# An antibody Fv against a helical face of a HicB antitoxin

A glutamate, set one helical turn from a phenylalanine, is the landmark of this site on a type II toxin-antitoxin system HicB family antitoxin from Ignavibacteriota. The binder is an antibody Fv. All structures here are computed, and each effect comes from comparing predicted interfaces, not from measurement.

Target sequence, possibly one domain of the protein: MEYLIIIEKSKTGYSAYPPDLPGVGVTGKTKKLVLALIKEAIEFHLEDIYSSGKKIPKPKNEAATVTVKIKAA

Starting design: VH: EVQLVESGGGLVKPGGSLRLSCAASGFTFNKYKMSWVRQTPEKRLEWVATITGLGVNTYFPDSVQGRFTISRDNAKNSLYLQMNSLRAEDTAVYYCARGGFMTEPSAFSSWGQGTTVTVSS VL: DIVMTQTPLSLSVTPGQPASISCKSSQSLLDEFGVDLLNWYLQKPGQSPQLLIYLADDRASGVPDRFSGSGSGTDFTLKISRVEAEDVGVYYCLQTVEYPLTFGGGTKVEIK

Here is the predicted structure of the unmutated complex.
């Protein structure tokens, strides 16, 4: 089962979260670190959903990119 | 301070059983995967079992699959290893080890002092 | 199963000199994100193993900067820039990319 992950860069580091699993997210100093942490966080969250007898949310989000032309300031 | 204290080791004859315990403190126990790792007399390290934070999933190598059971009691901050049908090759020091979560994604980030299991006829 | 091979089996080092330990895996240790899932541990005499390096090159909390990890894929190296007496012990690598989790055979580091 595959969940989409959004990686955000900030002044102080990185964050990652899966849009299909509300309330799950991690932060860290490097992209490498957040990628390792987000997998652990998702697995724990899915375990918590399962052990509570709730239905595991199905992945439904996709990502795409589009090339656009904009006028430089 | 993270502390892991193993107990329950001893001398047992082949085919016998033993139950190891690990008392944990200094961290939120139910958020971490927990593992047993053993060190043979030849000083080789071998992974033995892993259990997820809420106990939903367990994992074992083929060498112990079907003979060993891992469990946890999150209310008591305790990890257990039930070892059945013991063999001479199970002789080792058994360590309790904490898996990574949230801040350090590393397997076996903290280890106990170990408890010795000797299987001898 | 992923076989982890460490070389050398033992290493005798003059204090203050560098040391280098190799760990080679039978399969790539890269996960789906291109992250190397390789850890290094030190077991000092009479002690339990302790984590030194995770994710191939990240030092664990409290580990001196004279320890460094490098490599990717199947070839990894742990370097000690200046060996001190407290660095004596057995070093192990561990892969965590797939079950069963497997360790290298160990490298004993001694002071001569």
């Amino acid at each position: 089962m595959e969940y989409l992950i959004i990686i955000e860069k900030s002044k102080t580091g990185y964050s990652a979260y899966p849009p299909d699993l509300p309330g799950v997210g991690v932060t860290g100093k490097t992209k490498k670190l957040v990628l390792a942490l987000i997998k652990e966080a998702i697995e724990f969250h899915l375990e918590d959903i399962y052990s509570s007898g709730k239905k595991i949310p199905k992945p439904k989000n996709e990502a795409a990119t589009v090339t656009v032309k904009i006028k430089a300031a | 301070e993270v502390q892991l204290v193993e107990s329950g080791g001893g001398l047992v004859k082949p085919g016998g059983s033993l139950r190891l315990s690990c008392a944990a403190s200094g961290f939120t126990f139910n958020k971490y995967k927990m593992s047993w790792v053993r060190q043979t007399p030849e000083k080789r390290l071998e992974w033995v079992a892993t259990i997820t934070g809420l106990g939903v999933n367990t994992y074992f190598p083929d060498s112990v699959q079907g003979r060993f059971t891992i469990s946890r009691d999150n209310a008591k901050n305790s990890l257990y290893l039930q070892m059945n049908s013991l063999r001479a090759e199970d002789t080792a020091v058994y360590y309790c080890a904490r898996g990574g979560f949230m801040t350090e994604p590393s397997a076996f980030s903290s280890w106990g002092q170990g408890t010795t299991v000797t299987v001898s006829s | 199963d992923i076989v982890m091979t460490q070389t050398p089996l033992s290493l005798s080092v003059t204090p203050g000199q560098p040391a280098s330990i190799s760990c080679k895996s039978s399969q790539s240790l890269l996960d789906e994100f291109g992250v190397d899932l390789l850890n290094w541990y030190l077991q000092k005499p009479g002690q339990s193993p302790q984590l030194l390096i995770y994710l191939a090159d990240d030092r664990a909390s409290g580990v001196p900067d004279r320890f460094s990890g490098s490599g990717s894929g199947t070839d990894f190296t742990l370097k000690i820039s200046r060996v001190e007496a407290e660095d004596v012990g057995v070093y192990y690598c561990l892969q965590t990319v797939e079950y069963p989790l497997t360790f290298g055979g160990g490298t004993k580091v001694e002071i001569k």

Heavy- and light-chain residues carry the prefixes H: and L:, and target residues have none. Numbering is sequential along each chain.

That glutamate is Glu47, and it starts out hydrogen bonded to CDR-H2. Its neighbour Phe44 lies against H:Lys31, H:Leu54 and H:Phe101. Further back along the helix, CDR-H3 covers a nonpolar patch, and acidic light-chain residues pair with Lys32 and Lys39. Each variant is made from the best design so far and compared with it, and only improvements are kept.

## The nonpolar patch and its flanking lysines

All told, the H:Pro105Lys variant is predicted to bind far more weakly. The proline rests on Leu33, Ala36 and Leu37, whereas the lysine variant has no reliable docked position. A long, charged side chain probably suits this greasy surface poorly, and the loop also loses proline's rigidity.

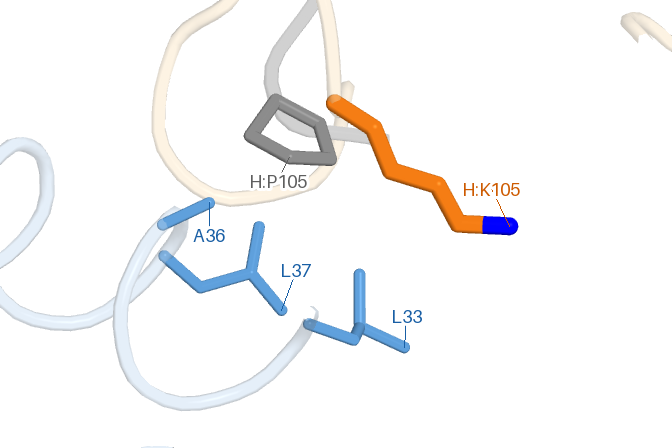
H:Pro105Lys beside Leu33, Ala36 and Leu37, with the old side chain gray, the new one orange and target residues blue. Each close-up shows one of several predicted models, with close polar atoms joined by dashes; a bond that most other predictions lack is treated as absent in the text.

H:Gly100Lys/H:Thr103Met/L:Glu32Arg/L:Val35Glu is predicted to weaken binding greatly, and leaves the complex uncertain. The original heavy-chain residues only graze the target, but L:Glu32 forms a salt bridge with Lys39 and L:Val35 leans on Lys32. Arginine facing Lys39 could be repelled, although the substitutions are not tested separately.

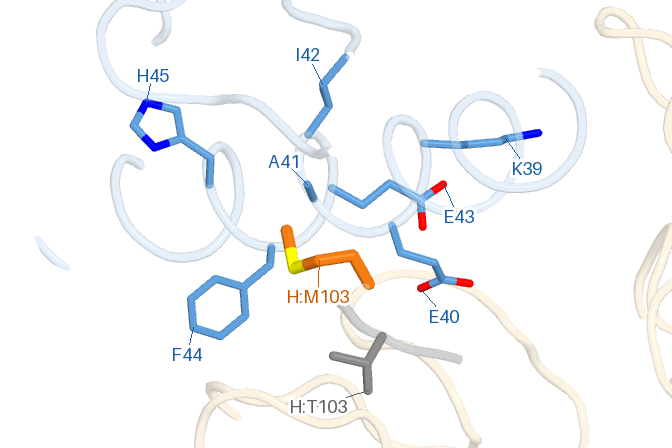
H:Thr103Met, laid onto the earlier design's pose, with target residues Lys39 through His45.

## Around Phe44 and Glu47

The H:Val56Gly variant performs worse in the model than the best design so far. The backbone hydrogen bond to Glu47 survives, since it needs no side chain. Valine's packing against Glu47 and Tyr50 disappears, which plausibly explains the cost in this background.

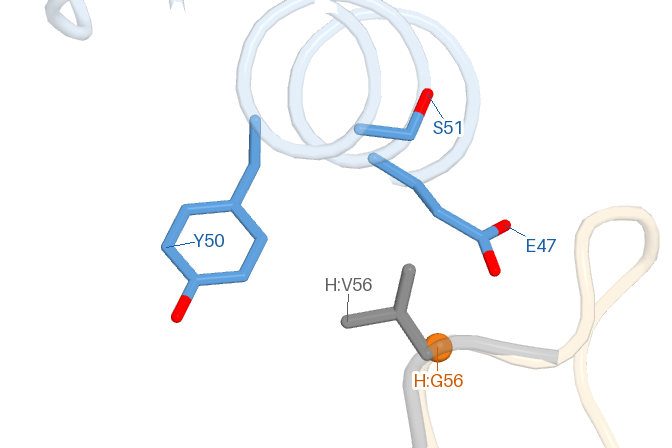
H:Val56Gly near Glu47, Tyr50 and Ser51.

H:Thr52Tyr/H:Leu54Arg/L:Leu55Phe seems to hurt predicted binding badly. Originally, H:Thr52 hydrogen bonds to Glu47, H:Leu54 lies across Phe44, Glu47 and Asp48, and L:Leu55 covers Lys32 and Ala36. All the replacements are larger, so crowding is possible, but the variant cannot be placed well enough to tell.

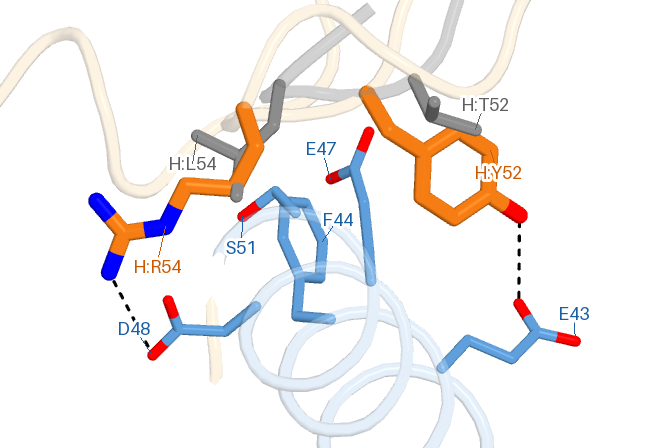
H:Leu54Arg and H:Thr52Tyr with Glu43, Phe44, Glu47, Asp48 and Ser51.

For H:Phe101Lys/L:Phe33Ser/L:Val35Thr, computed binding is judged far worse, and no dependable pose emerges. The original side chains pack on Phe44, Leu35 and Lys32, respectively. Making them all polar probably sacrifices the benefit of burying nonpolar surface away from water.

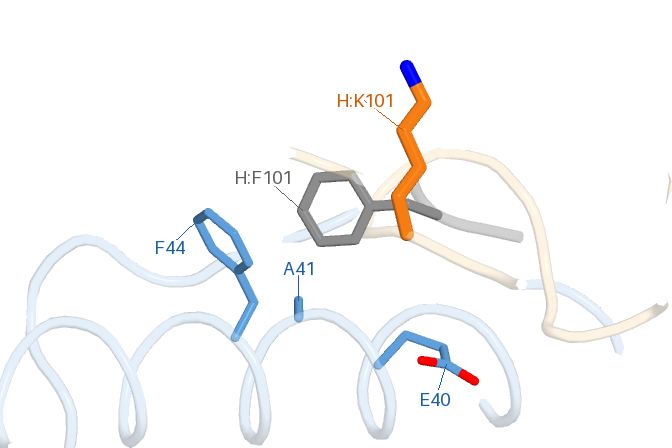
H:Phe101Lys near Glu40, Ala41 and Phe44.

In this binder, H:Leu54Asn/H:Thr103Gln/L:Phe33Leu reduces expected binding. Asparagine only skims the surface that H:Leu54 covered, and the glutamine hardly reaches Leu37, while L:Leu33 keeps Leu35 and adds Ile5. H:Thr52 and H:Gly55 lose their hydrogen bonds to Glu47, and H:Lys33 its salt bridge to Glu43. H:Asn57 picks up Glu47, but the disturbance of CDR-H2 may outweigh that gain.

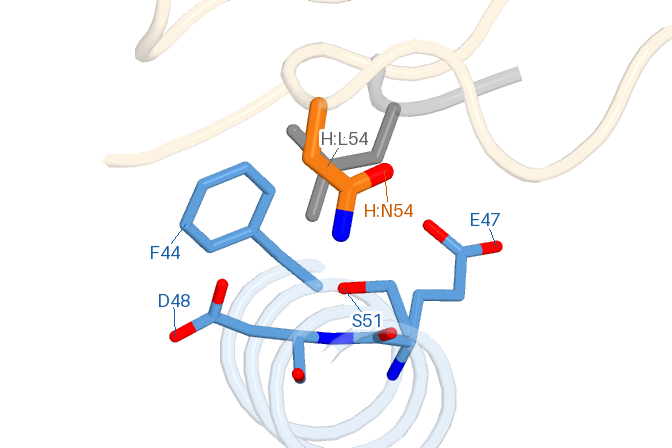
H:Leu54Asn with Phe44, Glu47, Asp48 and Ser51.

Overall, the H:Val56Gly/H:Gly99Phe/L:Phe33Leu variant is predicted to bind more strongly, and all three substitutions are carried forward. H:Gly56 keeps its backbone bond to Glu47, L:Leu33 still meets Leu35, and H:Phe99 makes no lasting target contact. Elsewhere, H:Ser106 gains hydrogen bonds to Glu40 and L:Leu55 reaches Leu33, while H:Lys33 gives up its salt bridges to Glu40 and Glu43.

Since H:Val56Gly was unfavorable alone, its companions apparently offset or change its effect. H:Phe99 might reshape CDR-H3 indirectly, but its contribution is not isolated.

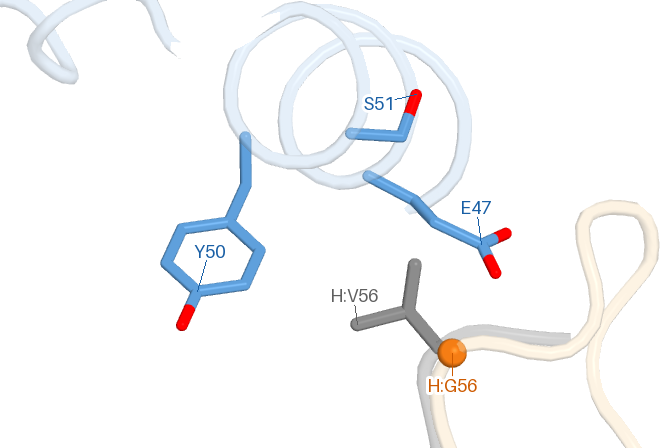
H:Val56Gly with Glu47, Tyr50 and Ser51.

H:Gly53Ala is predicted to strengthen binding and is kept. Glycine scarcely reached Glu47, whereas alanine packs on Phe44 and makes a backbone hydrogen bond to Glu47. The added methyl group probably fills a small gap and steadies the loop against the carboxylate.

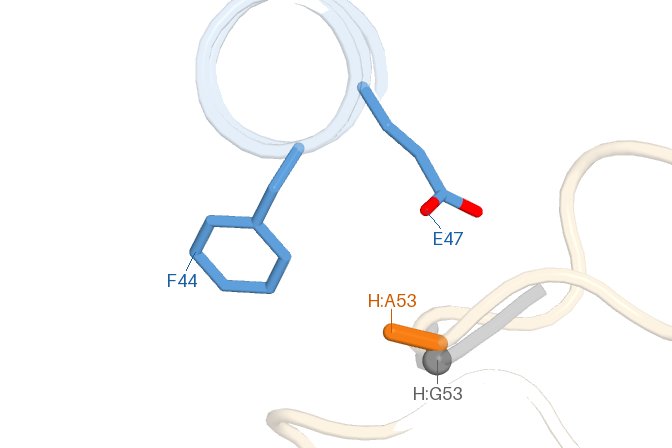
H:Gly53Ala beside Phe44 and Glu47.

## From Lys32 to Glu40

The H:Pro105Ile/L:Val35Met/L:Leu55Met variant performs far worse in the model than the best design so far, with no trustworthy arrangement of the complex. The original residues together cover Lys32, Leu33, Leu35, Ala36 and Leu37. Every replacement is also nonpolar, which suggests that this surface needs the right shape as well as hydrophobicity.

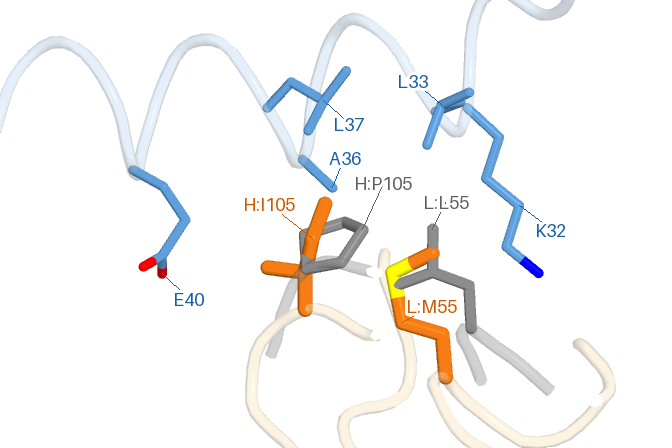
H:Pro105Ile and L:Leu55Met with Lys32, Leu33, Ala36, Leu37 and Glu40.

H:Ser106Gly seems not to matter for predicted binding, so serine stays for now. The hydroxyl's hydrogen bond to Glu40 goes, but the backbone bond remains. The side-chain bond apparently adds little, as often happens when water can supply an equivalent partner.

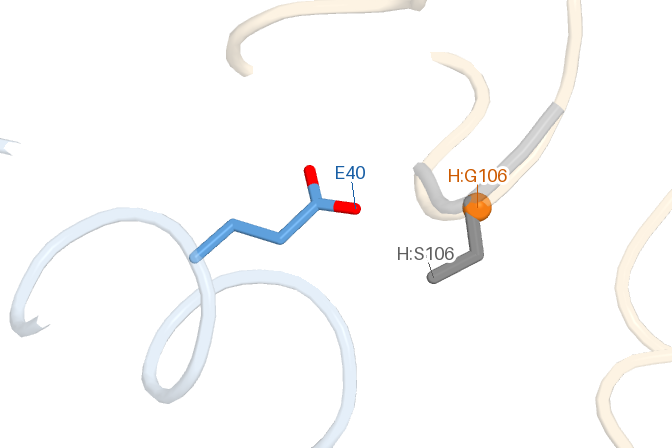
H:Ser106Gly next to Glu40.

## Where the loops meet the acidic side

With H:Ala53Arg/H:Leu54Ser/H:Ser106Val, computed binding comes out far worse. The arginine stays against Phe44 and forms salt bridges with Glu40 and Glu47, and H:Lys33 regains Glu40. However, H:Ser54 loses leucine's packing, H:Val106 leaves Glu40, and H:Thr52, H:Gly55 and H:Gly56 all release Glu47. The new charge pairs seem a poor trade for a closely fitted loop.

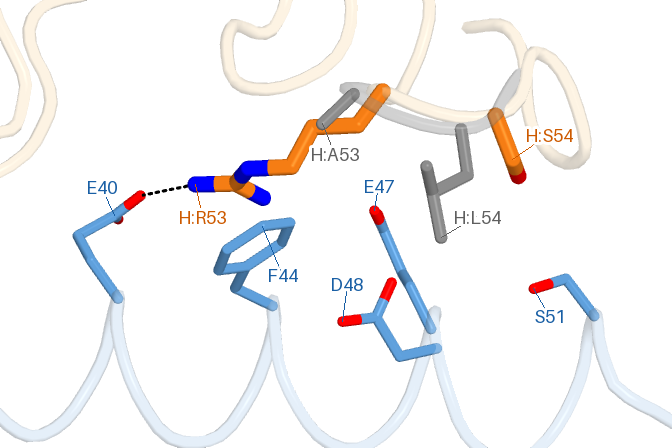
H:Ala53Arg and H:Leu54Ser with Glu40, Phe44, Glu47, Asp48 and Ser51.

H:Leu54His/H:Met102Gln/L:Val35Gln sharply reduces expected binding. Histidine keeps leucine's contacts, reaches Phe44 and Ser51, and hydrogen bonds to Asp48. L:Gln35 touches Lys32 and Leu35 just as valine did, while H:Gln102 loses methionine's packing on Val26. These contacts do not explain so large a drop, though burying polar groups may contribute.

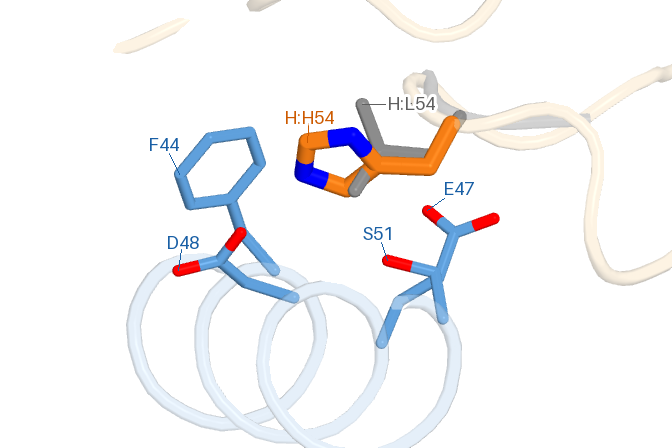
H:Leu54His with Phe44, Glu47, Asp48 and Ser51.

On balance, the H:Ser106Lys/L:Glu32Trp/L:Asp58Trp variant is predicted to bind much more weakly, and its placement is unresolved. It replaces the serine bonded to Glu40 and the acids that pair with Lys39 and Lys32. Tryptophan cannot form those salt bridges, and the added bulk may also obstruct the approach.

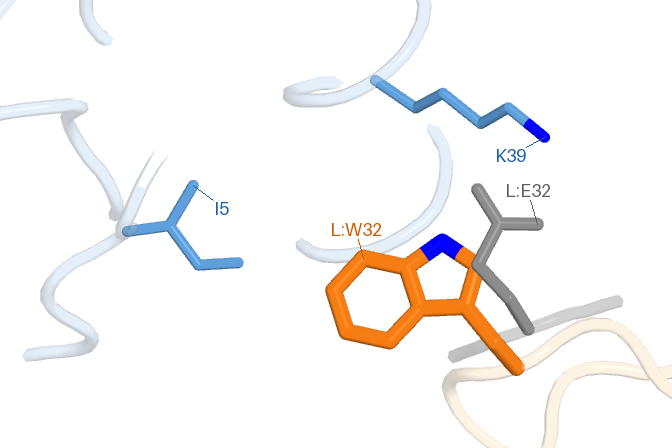
L:Glu32Trp, laid onto the earlier design's pose, with Ile5 and Lys39.

H:Leu54Glu/H:Phe101Val/L:Leu33Trp/L:Tyr54Leu is predicted to weaken binding severely, giving no credible docking. Glutamate would put negative charge where leucine meets Glu47 and Asp48, and valine offers Phe44 less surface than phenylalanine. Tryptophan adds bulk by Leu35, while the framework residue L:Tyr54 only brushed Leu33. Any of these changes could contribute.

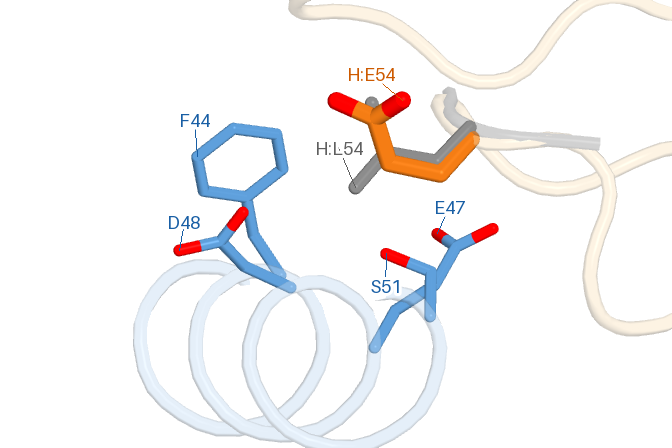
H:Leu54Glu near Phe44, Glu47, Asp48 and Ser51.

The H:Met102Gly/H:Ser106Gly/L:Leu37Tyr/L:Glu98Gln variant performs better in the model and becomes the best design so far. H:Gly102 trades packing on Val26 for a backbone hydrogen bond to Glu40, which H:Gly106 now only grazes. L:Tyr37 comes lightly against Ala36 and Lys39, and L:Gln98, like the glutamate, has no stable contact.

Meanwhile, H:Phe101 packs on Glu40, H:Leu54 returns to Phe44, and L:Asp31 pairs with Lys39. The glycines may let CDR-H3 settle differently, but the gain belongs to the combination.

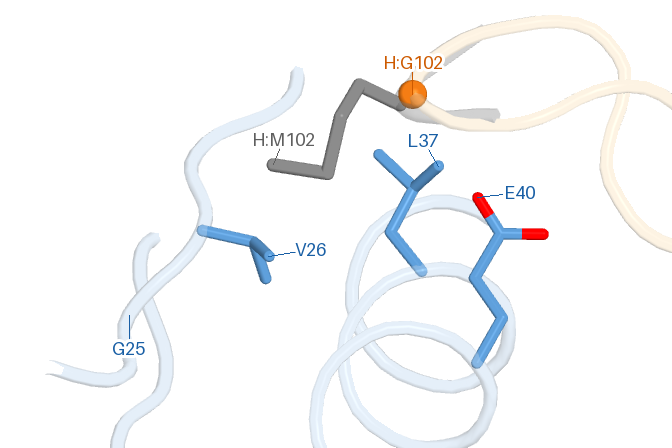
H:Met102Gly with Gly25, Val26, Leu37 and Glu40.

## CDR-H2 and CDR-L1 on either side of the site

H:Ala53Leu seems to hurt predicted binding greatly. Leucine keeps the Phe44 contact and the backbone bond to Glu47, and adds packing on Glu47, yet H:Lys31 and H:Leu54 both come off Phe44. The space apparently accommodates a methyl group, while a larger side chain displaces its neighbours.

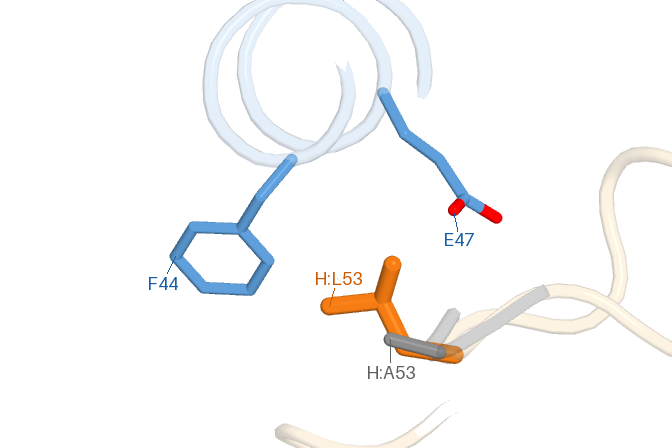
H:Ala53Leu beside Phe44 and Glu47.

For H:Leu54His/L:Val35Tyr/L:Tyr37Ile, computed binding is judged far worse. Histidine again adds a hydrogen bond to Asp48, and L:Tyr35 retains Lys32 and Leu35, but L:Ile37 falls out of contact. H:Phe101 and H:Gly102 lose Glu40, whose backbone partner becomes H:Gly106 again. This shift in CDR-H3 may be responsible, though it cannot be traced to one substitution.

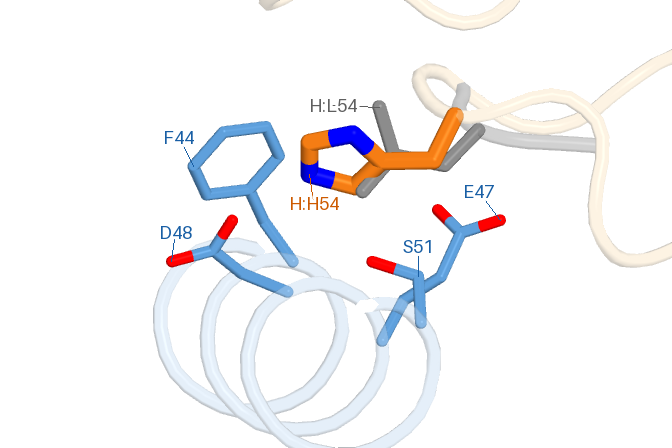
H:Leu54His alongside Phe44, Glu47, Asp48 and Ser51.

## The whole interface

The best design overall carries H:Gly53Ala/H:Val56Gly/H:Gly99Phe/H:Met102Gly/H:Ser106Gly and L:Phe33Leu/L:Leu37Tyr/L:Glu98Gln. It is predicted to bind far better than the starting design, with a confidently modelled interface.

Final design: VH: EVQLVESGGGLVKPGGSLRLSCAASGFTFNKYKMSWVRQTPEKRLEWVATITALGGNTYFPDSVQGRFTISRDNAKNSLYLQMNSLRAEDTAVYYCARFGFGTEPGAFSSWGQGTTVTVSS VL: DIVMTQTPLSLSVTPGQPASISCKSSQSLLDELGVDYLNWYLQKPGQSPQLLIYLADDRASGVPDRFSGSGSGTDFTLKISRVEAEDVGVYYCLQTVQYPLTFGGGTKVEIK

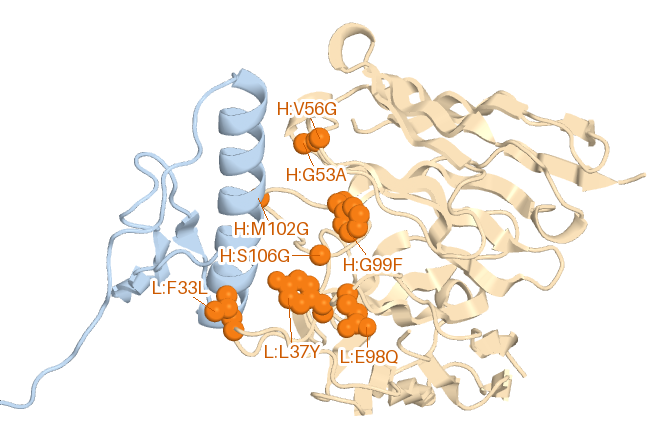
The final complex, with the target pale blue, the binder pale orange and side chains that differ from the start as orange spheres.

At Glu47, the predictions favor a compact loop of neutral hydrogen-bond donors: H:Thr52 and the backbone from H:Ala53 through H:Gly56. Phe44 wants close packing from H:Lys31, H:Ala53, H:Leu54 and H:Phe101. The clearest size preference is at heavy position 53, where alanine outperforms both glycine and leucine. Glu40 is served by the CDR-H3 backbone, and the H:Lys33 salt bridges appear dispensable.

At the other end, the favored design keeps H:Pro105 on Leu33, Ala36 and Leu37, with aliphatic L:Leu33, L:Val35 and L:Leu55 around Lys32 and Leu35. It presents acids to the target's lysines: L:Asp57 and L:Asp58 to Lys32, and L:Asp31 and L:Glu32 to Lys39.

The predictions argue against lysine at heavy position 105 and bulk at heavy position 53. They also disfavor replacing H:Leu54 with polar residues, or changing H:Phe101, L:Val35, L:Leu55 or the lysine-facing acids, although that evidence comes only from combined substitutions. Above all, they discourage adding a local contact at the expense of the fit around Phe44 and Glu47.